Client: My target is a TrfB-related DNA-binding protein from an unclassified Ideonella, and my binder is a nanobody.

Target: MKMTEAQFDCIAELIRSKDPARQGARLVLLHDVPNAEAARSVGVTPQSVHRATKRFVEVHERLRRLYK

Starting nanobody: QVQLVESGGGLVQAGGSLRLSCVVSGSSSLGFYMGWYRQAPGKQRELVAAIDYQGSTEYVDSVKGRFTISKDNAKKTVYLQMNSLKPEDTADYFCNLKYSKYSTKQVWGQGTQVTVSS

Predicted complex (target, then binder):
Amino acid sequence: MKMTEAQFDCIAELIRSKDPARQGARLVLLHDVPNAEAARSVGVTPQSVHRATKRFVEVHERLRRLYK
Amino acid sequence: QVQLVESGGGLVQAGGSLRLSCVVSGSSSLGFYMGWYRQAPGKQRELVAAIDYQGSTEYVDSVKGRFTISKDNAKKTVYLQMNSLKPEDTADYFCNLKYSKYSTKQVWGQGTQVTVSS
């Protein structure tokens, strides 16, 4: 999956994603950090990072379909 | 792409102080594991100080009580305050960023020379 920094930041603003879960999602989606490692790095549960990454991916895919 | 630019090195007398700065560009966040390493001629690069996303710090024993790592999230800058400098602190100092503490993916700055004269 290839999401850019700019796309990530835009989506984060639209869905009102906040740190620390937002930073966990950034590590996973932009920097290929494994989910559990990202969770440990930002001090949240793996489930929290997983939920955040799913929200970003879902919105990203919806927007790609809409704007082609 | 994430890039690191160090500054603040120079020549200083033993007992003096310097403050190194590392400006991070190419990311909207300073949410990484960041550190300062140093390398003296003929020696391996060694960790001096590190700070994680949560603000927890660690130091090599030889600098404890003399050096302080800190960060300014708004300026996307990591600092190393070096007090009570000794000639053995003479080295090239490098800023380092890891995407997590355990990641093999990392970014290095180009370094800033610190020379401590006796």

Where do they meet?

Consultant: At a mostly helical site. Numbering each chain sequentially, CDR1 meets target Glu5, Asp9, Gln23, Arg26 and Leu27, CDR2 meets Gln23 and Val42, and CDR3 meets His31, Glu37 and Arg40. All structures and outcomes here are computed, with no lab measurement. Each trial makes swaps in the best nanobody so far, called the reference.

Client: Do histidine in place of Gly26 and tyrosine in place of Lys101 give better affinity than the start?

Consultant: No, predicted affinity is poorer. Gly26 in CDR1 only grazes target Glu5, as Lys101 in CDR3 does target Ser41. The variant has no reliable pose, and those marginal contacts don't explain why.

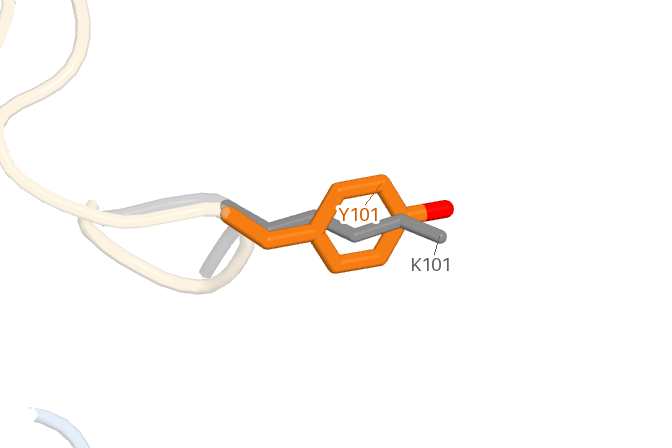
Tyrosine (orange) in place of Lys101 (gray), with no target residue (blue elsewhere) near enough to draw. Here and below, any dashes link polar atoms that lie close in one sampled model; a bond that most other predictions lack is treated as absent in the text.

Client: Could arginine in place of Phe32 and serine in place of Tyr53 boost binding?

Consultant: No, modelled binding drops sharply. Phe32 in CDR1 rests against target Leu27, and Tyr53 in CDR2 against target Gln23 and Val42. The variant can't be placed confidently, perhaps because neither replacement covers that partly nonpolar surface as a ring does.

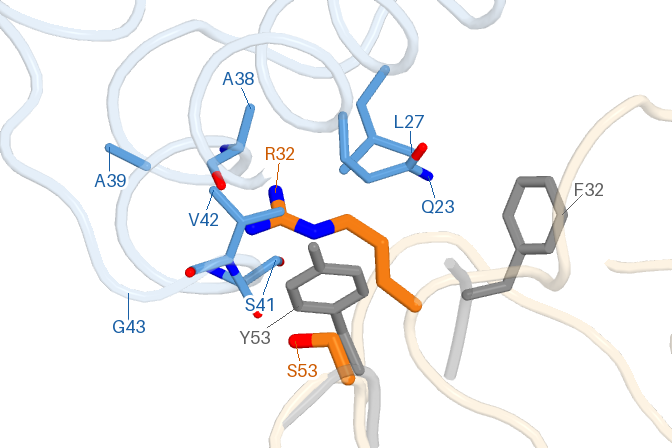
Arginine in place of Phe32 and serine in place of Tyr53, overlaid on the earlier pose beside target Gln23, Leu27 and Val42.

Client: Do phenylalanine in place of Tyr99 and tryptophan in place of Tyr102 improve recognition?

Consultant: Yes, predicted recognition improves, and this becomes the reference. Both CDR3 positions keep their partners: target His31 for 99, target Glu37 and Arg40 for 102. Shedding a hydroxyl at 99 or laying a broader ring along those long charged side chains may help, but neither swap is isolated.

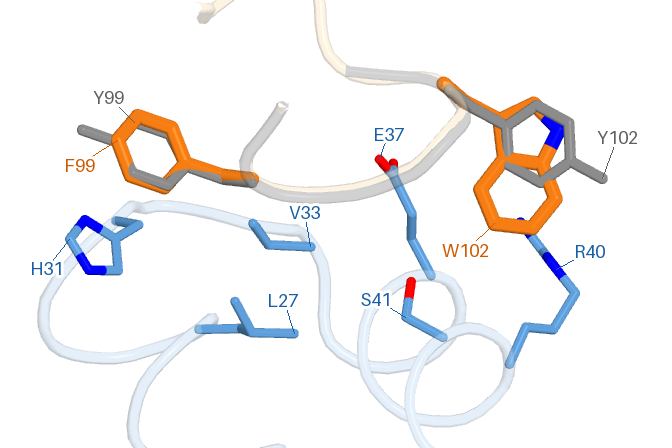
Phenylalanine in place of Tyr99 and tryptophan in place of Tyr102, with target His31, Glu37 and Arg40.

Client: Is affinity better with aspartate in place of Ser28 and phenylalanine in place of Ser103?

Consultant: No, computed affinity is far poorer, with no dependable pose. Ser28 in CDR1 hydrogen-bonds to target Glu5, Asp9 and Arg26, while Ser103 in CDR3 now just brushes target Glu37. Aspartate plausibly repels the acidic pair, though phenylalanine's bulk could also matter.

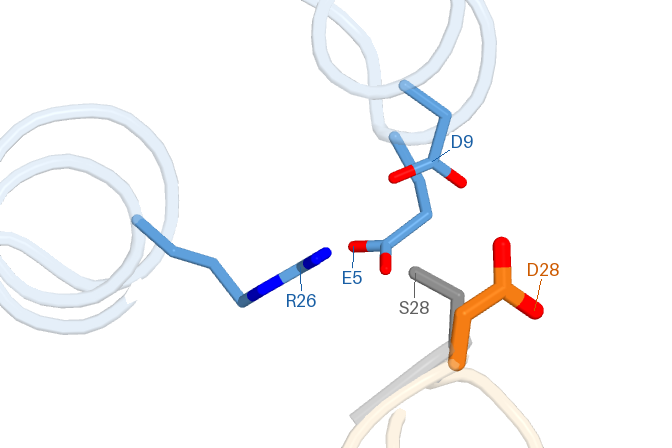
Aspartate in place of Ser28, with target Glu5, Asp9 and Arg26.

Client: Could glycine in place of Ser28 and arginine in place of Phe99 strengthen binding?

Consultant: No, binding is expected to weaken greatly. Glycine lacks the hydroxyl serving target Glu5, Asp9 and Arg26, and arginine puts a charge where a ring meets target His31. Either could explain why the pose becomes uncertain.

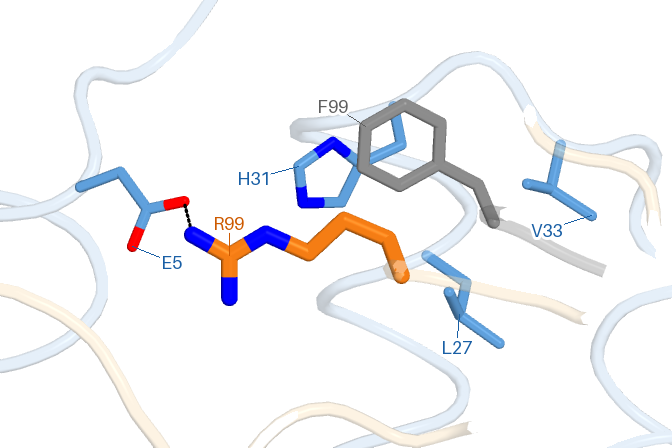
Arginine in place of Phe99, with target Leu27, His31 and Val33.

Client: Does recognition improve with tyrosine in place of Ser29 and histidine in place of Phe99?

Consultant: No, predicted recognition is much worse, and no clear pose emerges. Ser29 in CDR1 hydrogen-bonds to target Gln23 and lies against target Arg26, where tyrosine may be too large. Histidine may also be too polar beside target His31.

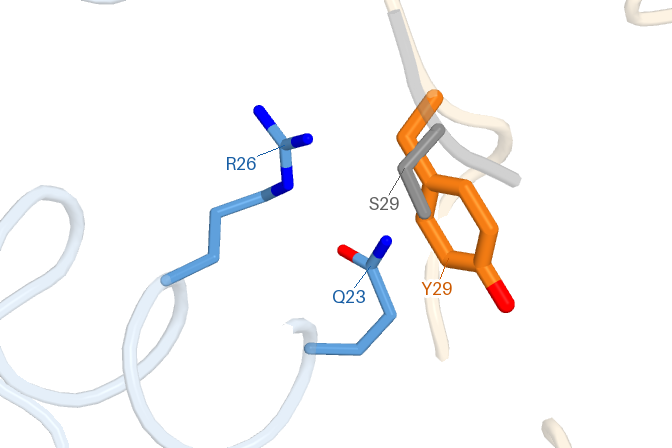
Tyrosine in place of Ser29, with target Gln23 and Arg26.

Client: Do alanine in place of Gly26 and glutamine in place of Ser27 give better affinity?

Consultant: No, modelled affinity is far poorer, without a trustworthy pose. Both original CDR1 residues hardly reach target Glu5, so contacts offer little explanation. The loop may need glycine's backbone freedom.

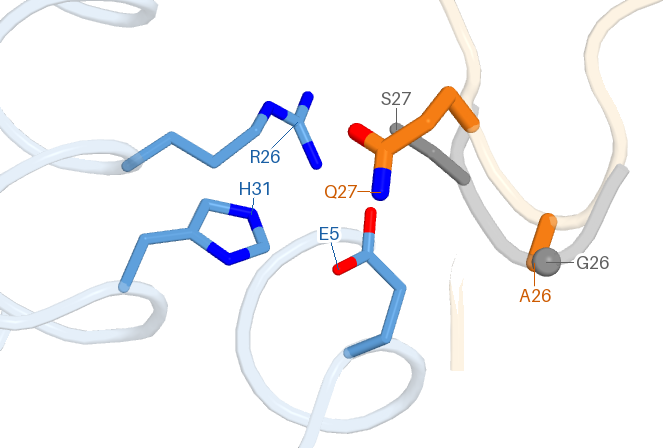
Alanine in place of Gly26 and glutamine in place of Ser27, with target Glu5, Arg26 and His31.

Client: Could proline in place of Gly31 and leucine in place of Phe99 boost binding?

Consultant: Yes, predicted binding rises greatly, making this the reference. In CDR1, Gly31's backbone hydrogen bond to target Gln23 gives way to proline nestling against target Arg26 and Leu27. Leu99 keeps target His31 and adds Val33. Closer nonpolar fit and a stiffer loop are plausible causes, though the swaps can't be credited separately.

Elsewhere, binder Ser29 trades packing for a hydrogen bond with target Arg26, binder Phe32 reaches target His31, and binder Gln54 hydrogen-bonds to target Ser41's backbone. Binder Ser28 loses its bond to target Arg26, and binder Lys105 its salt bridge with target Asp32.

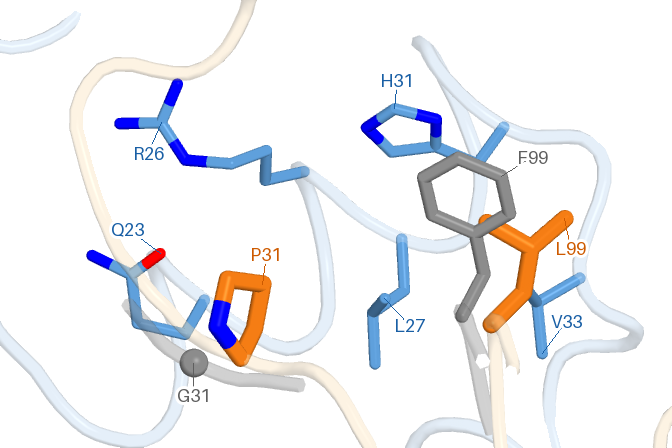
Proline in place of Gly31 and leucine in place of Phe99, with target Arg26, Leu27, His31 and Val33.

Client: Do aspartate in place of Trp102 and isoleucine in place of Ser103 improve recognition?

Consultant: No, computed recognition worsens markedly. Tryptophan lies along target Glu37 and Arg40, whereas aspartate scarcely reaches Arg40 and may repel Glu37. Position 103 goes from brushing target Glu37 to leaning on Val33, apparently too little compensation.

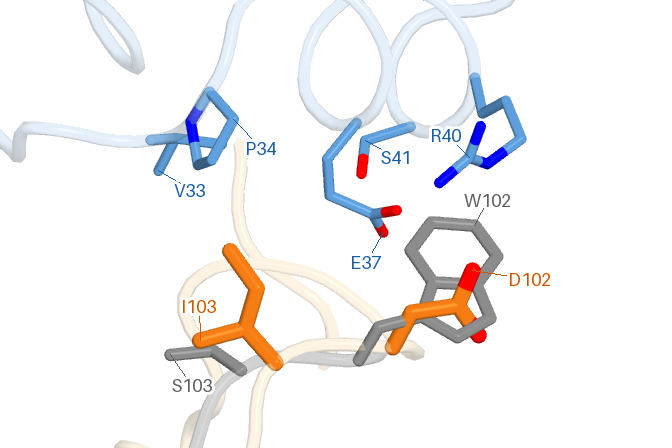
Aspartate in place of Trp102 and isoleucine in place of Ser103, with target Val33, Glu37 and Arg40.

Client: Is affinity better with valine in place of Ser28 and tyrosine in place of Ser103?

Consultant: No, predicted affinity is far poorer, and the pose is unresolved. Valine can't reproduce serine's side-chain hydrogen bonds to target Glu5 and Asp9. Tyrosine might also crowd a spot where Ser103 only skims target Glu37.

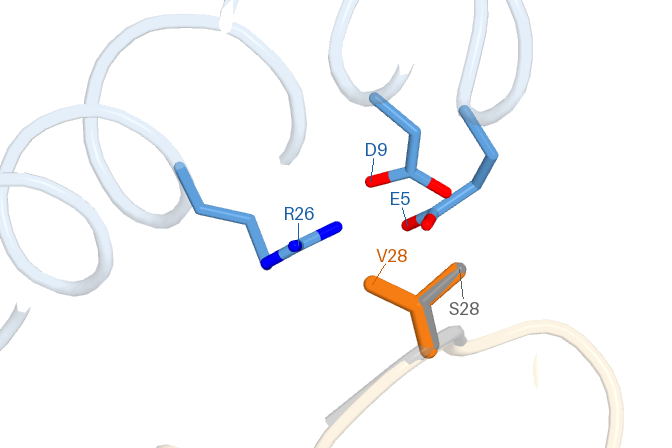
Valine in place of Ser28, overlaid on the earlier pose beside target Glu5, Asp9 and Arg26.

Client: Could glycine in place of Ser27 and arginine in place of Tyr53 strengthen binding?

Consultant: No, expected binding falls steeply, with no convincing placement. Ser27 is peripheral, near target Glu5 and Arg26, but Tyr53 covers target Pro20, Gln23 and Val42. That largely nonpolar patch probably suits a ring better than a charge, although glycine could also loosen CDR1.

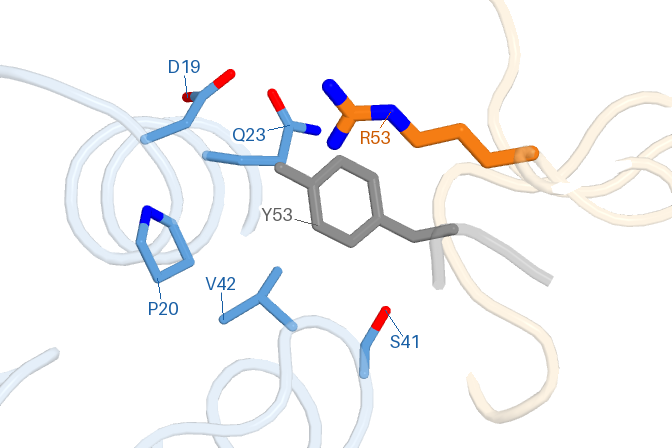
Arginine in place of Tyr53, with target Pro20, Gln23 and Val42.

Client: Does recognition improve with phenylalanine in place of Pro31 and alanine in place of Leu99?

Consultant: No, modelled recognition is far worse, and this trial yields no reliable pose. Phenylalanine may overfill proline's place against target Arg26 and Leu27, while alanine is probably too short to span target His31 and Val33.

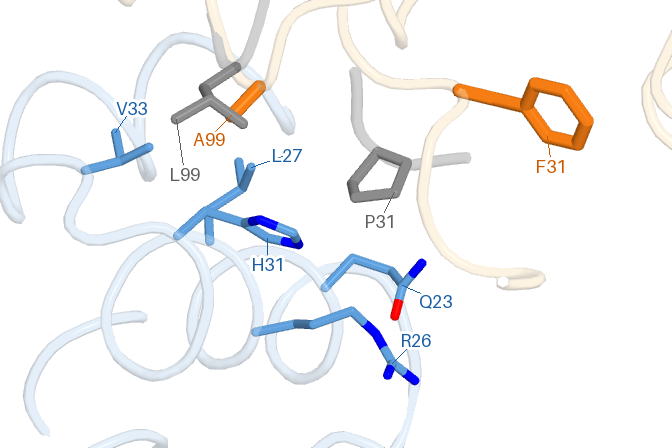
Phenylalanine in place of Pro31 and alanine in place of Leu99, with target Arg26, Leu27, His31 and Val33.

Client: Do glutamine in place of Ser27 and isoleucine in place of Leu99 give better affinity?

Consultant: No, predicted affinity is poorer. Position 27, previously marginal, gains a hydrogen bond to target His31, and binder Ser28 settles against target Glu5 and regains its bond to Arg26. But isoleucine, while keeping target His31, loses Val33. Leucine's shape may matter more than the added bonds.

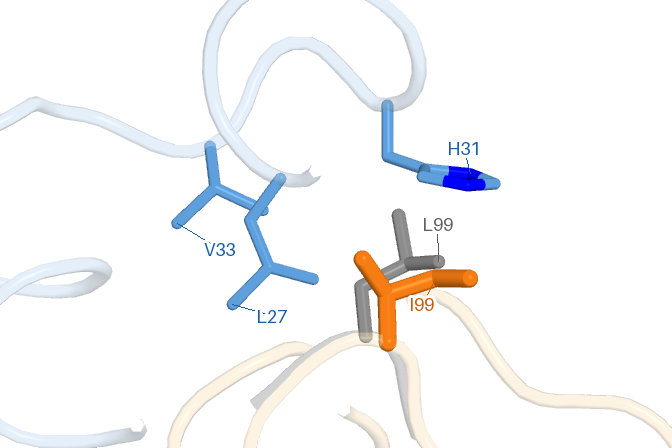
Isoleucine in place of Leu99, with target Leu27, His31 and Val33.

Client: Could serine in place of Leu99 and glycine in place of Ser100 boost binding?

Consultant: No, computed binding is much weaker. Ser99 merely skims target Leu27, His31 and Val33, and Gly100 gives up serine's hydrogen bond and packing with target Glu37. Binder Trp102 also loses its hold on target Glu37 and Arg40, suggesting these neighbours position it. That apparently outweighs restored links from binder Ser28 and Lys105 to target Arg26 and Asp32, respectively.

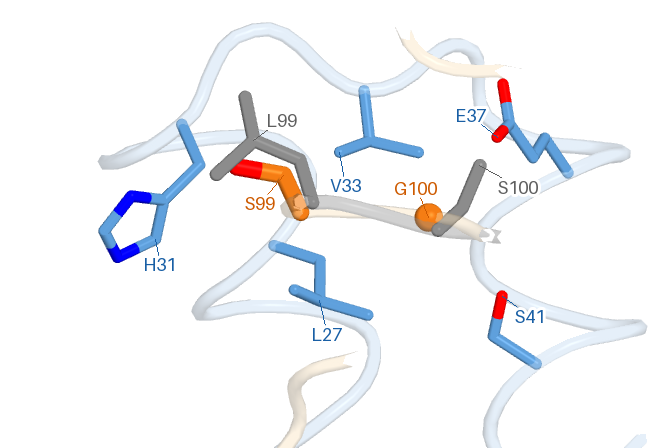
Serine in place of Leu99 and glycine in place of Ser100, with target His31, Val33 and Glu37.

Client: Do leucine in place of Phe32 and asparagine in place of Ser100 improve recognition?

Consultant: No, predicted recognition worsens greatly, leaving the pose in doubt. Leucine may not cover target Leu27 and His31 as the flat ring does, and asparagine may be too long for serine's fit against target Glu37.

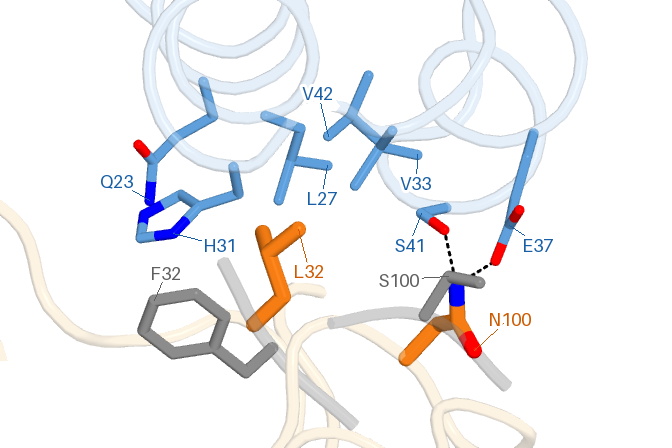
Leucine in place of Phe32 and asparagine in place of Ser100, with target Leu27, His31 and Glu37.

Client: Is affinity better with isoleucine in place of Phe32 and glutamate in place of Leu99?

Consultant: No, modelled affinity is far poorer, with no credible pose. The ring against target Leu27 and His31 is gone, and a charge replaces the leucine against target His31 and Val33. Either could disrupt this mostly nonpolar cluster.

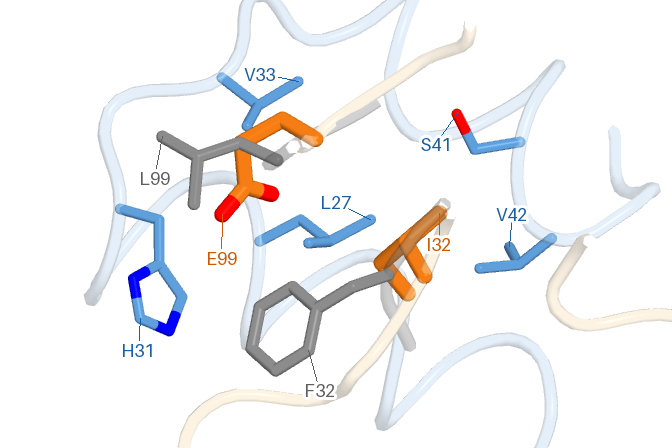
Isoleucine in place of Phe32 and glutamate in place of Leu99, overlaid on the earlier pose beside target Leu27, His31 and Val33.

Client: Which design is best overall?

Consultant: The one with proline in place of Gly31, leucine in place of Tyr99 and tryptophan in place of Tyr102. Its interface is confidently modelled, and it is predicted to bind far better than the start.

Final nanobody: QVQLVESGGGLVQAGGSLRLSCVVSGSSSLPFYMGWYRQAPGKQRELVAAIDYQGSTEYVDSVKGRFTISKDNAKKTVYLQMNSLKPEDTADYFCNLKLSKWSTKQVWGQGTQVTVSS

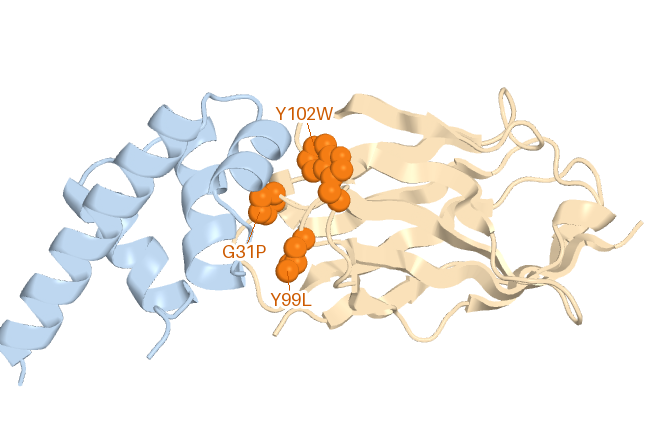
The final complex, with the target pale blue, the binder pale orange and side chains differing from the start as orange spheres.

Client: What does this target want from a binder?

Consultant: The predictions favor a fitted nonpolar centre: compact Pro31, aromatic Phe32 and Leu99 on the binder, against target Arg26, Leu27, His31 and Val33. They favor rings on either side, with binder Tyr53 over target Pro20, Gln23 and Val42, and binder Trp102 along target Glu37 and Arg40. Small hydroxyl side chains suit the polar spots: binder Ser28 for target Glu5 and Asp9, binder Ser29 for target Gln23 and Arg26, and binder Ser100 for target Glu37. Binder Gln54 adds a bond to target Ser41's backbone.

Because the swaps come in pairs, rules for single positions remain inferences. On the binder, the predictions discourage charges at 28, 32, 53, 99 and 102, bulk at 29, 31 and 103, replacing Gly26, and shrinking Leu99 or moving its branch point.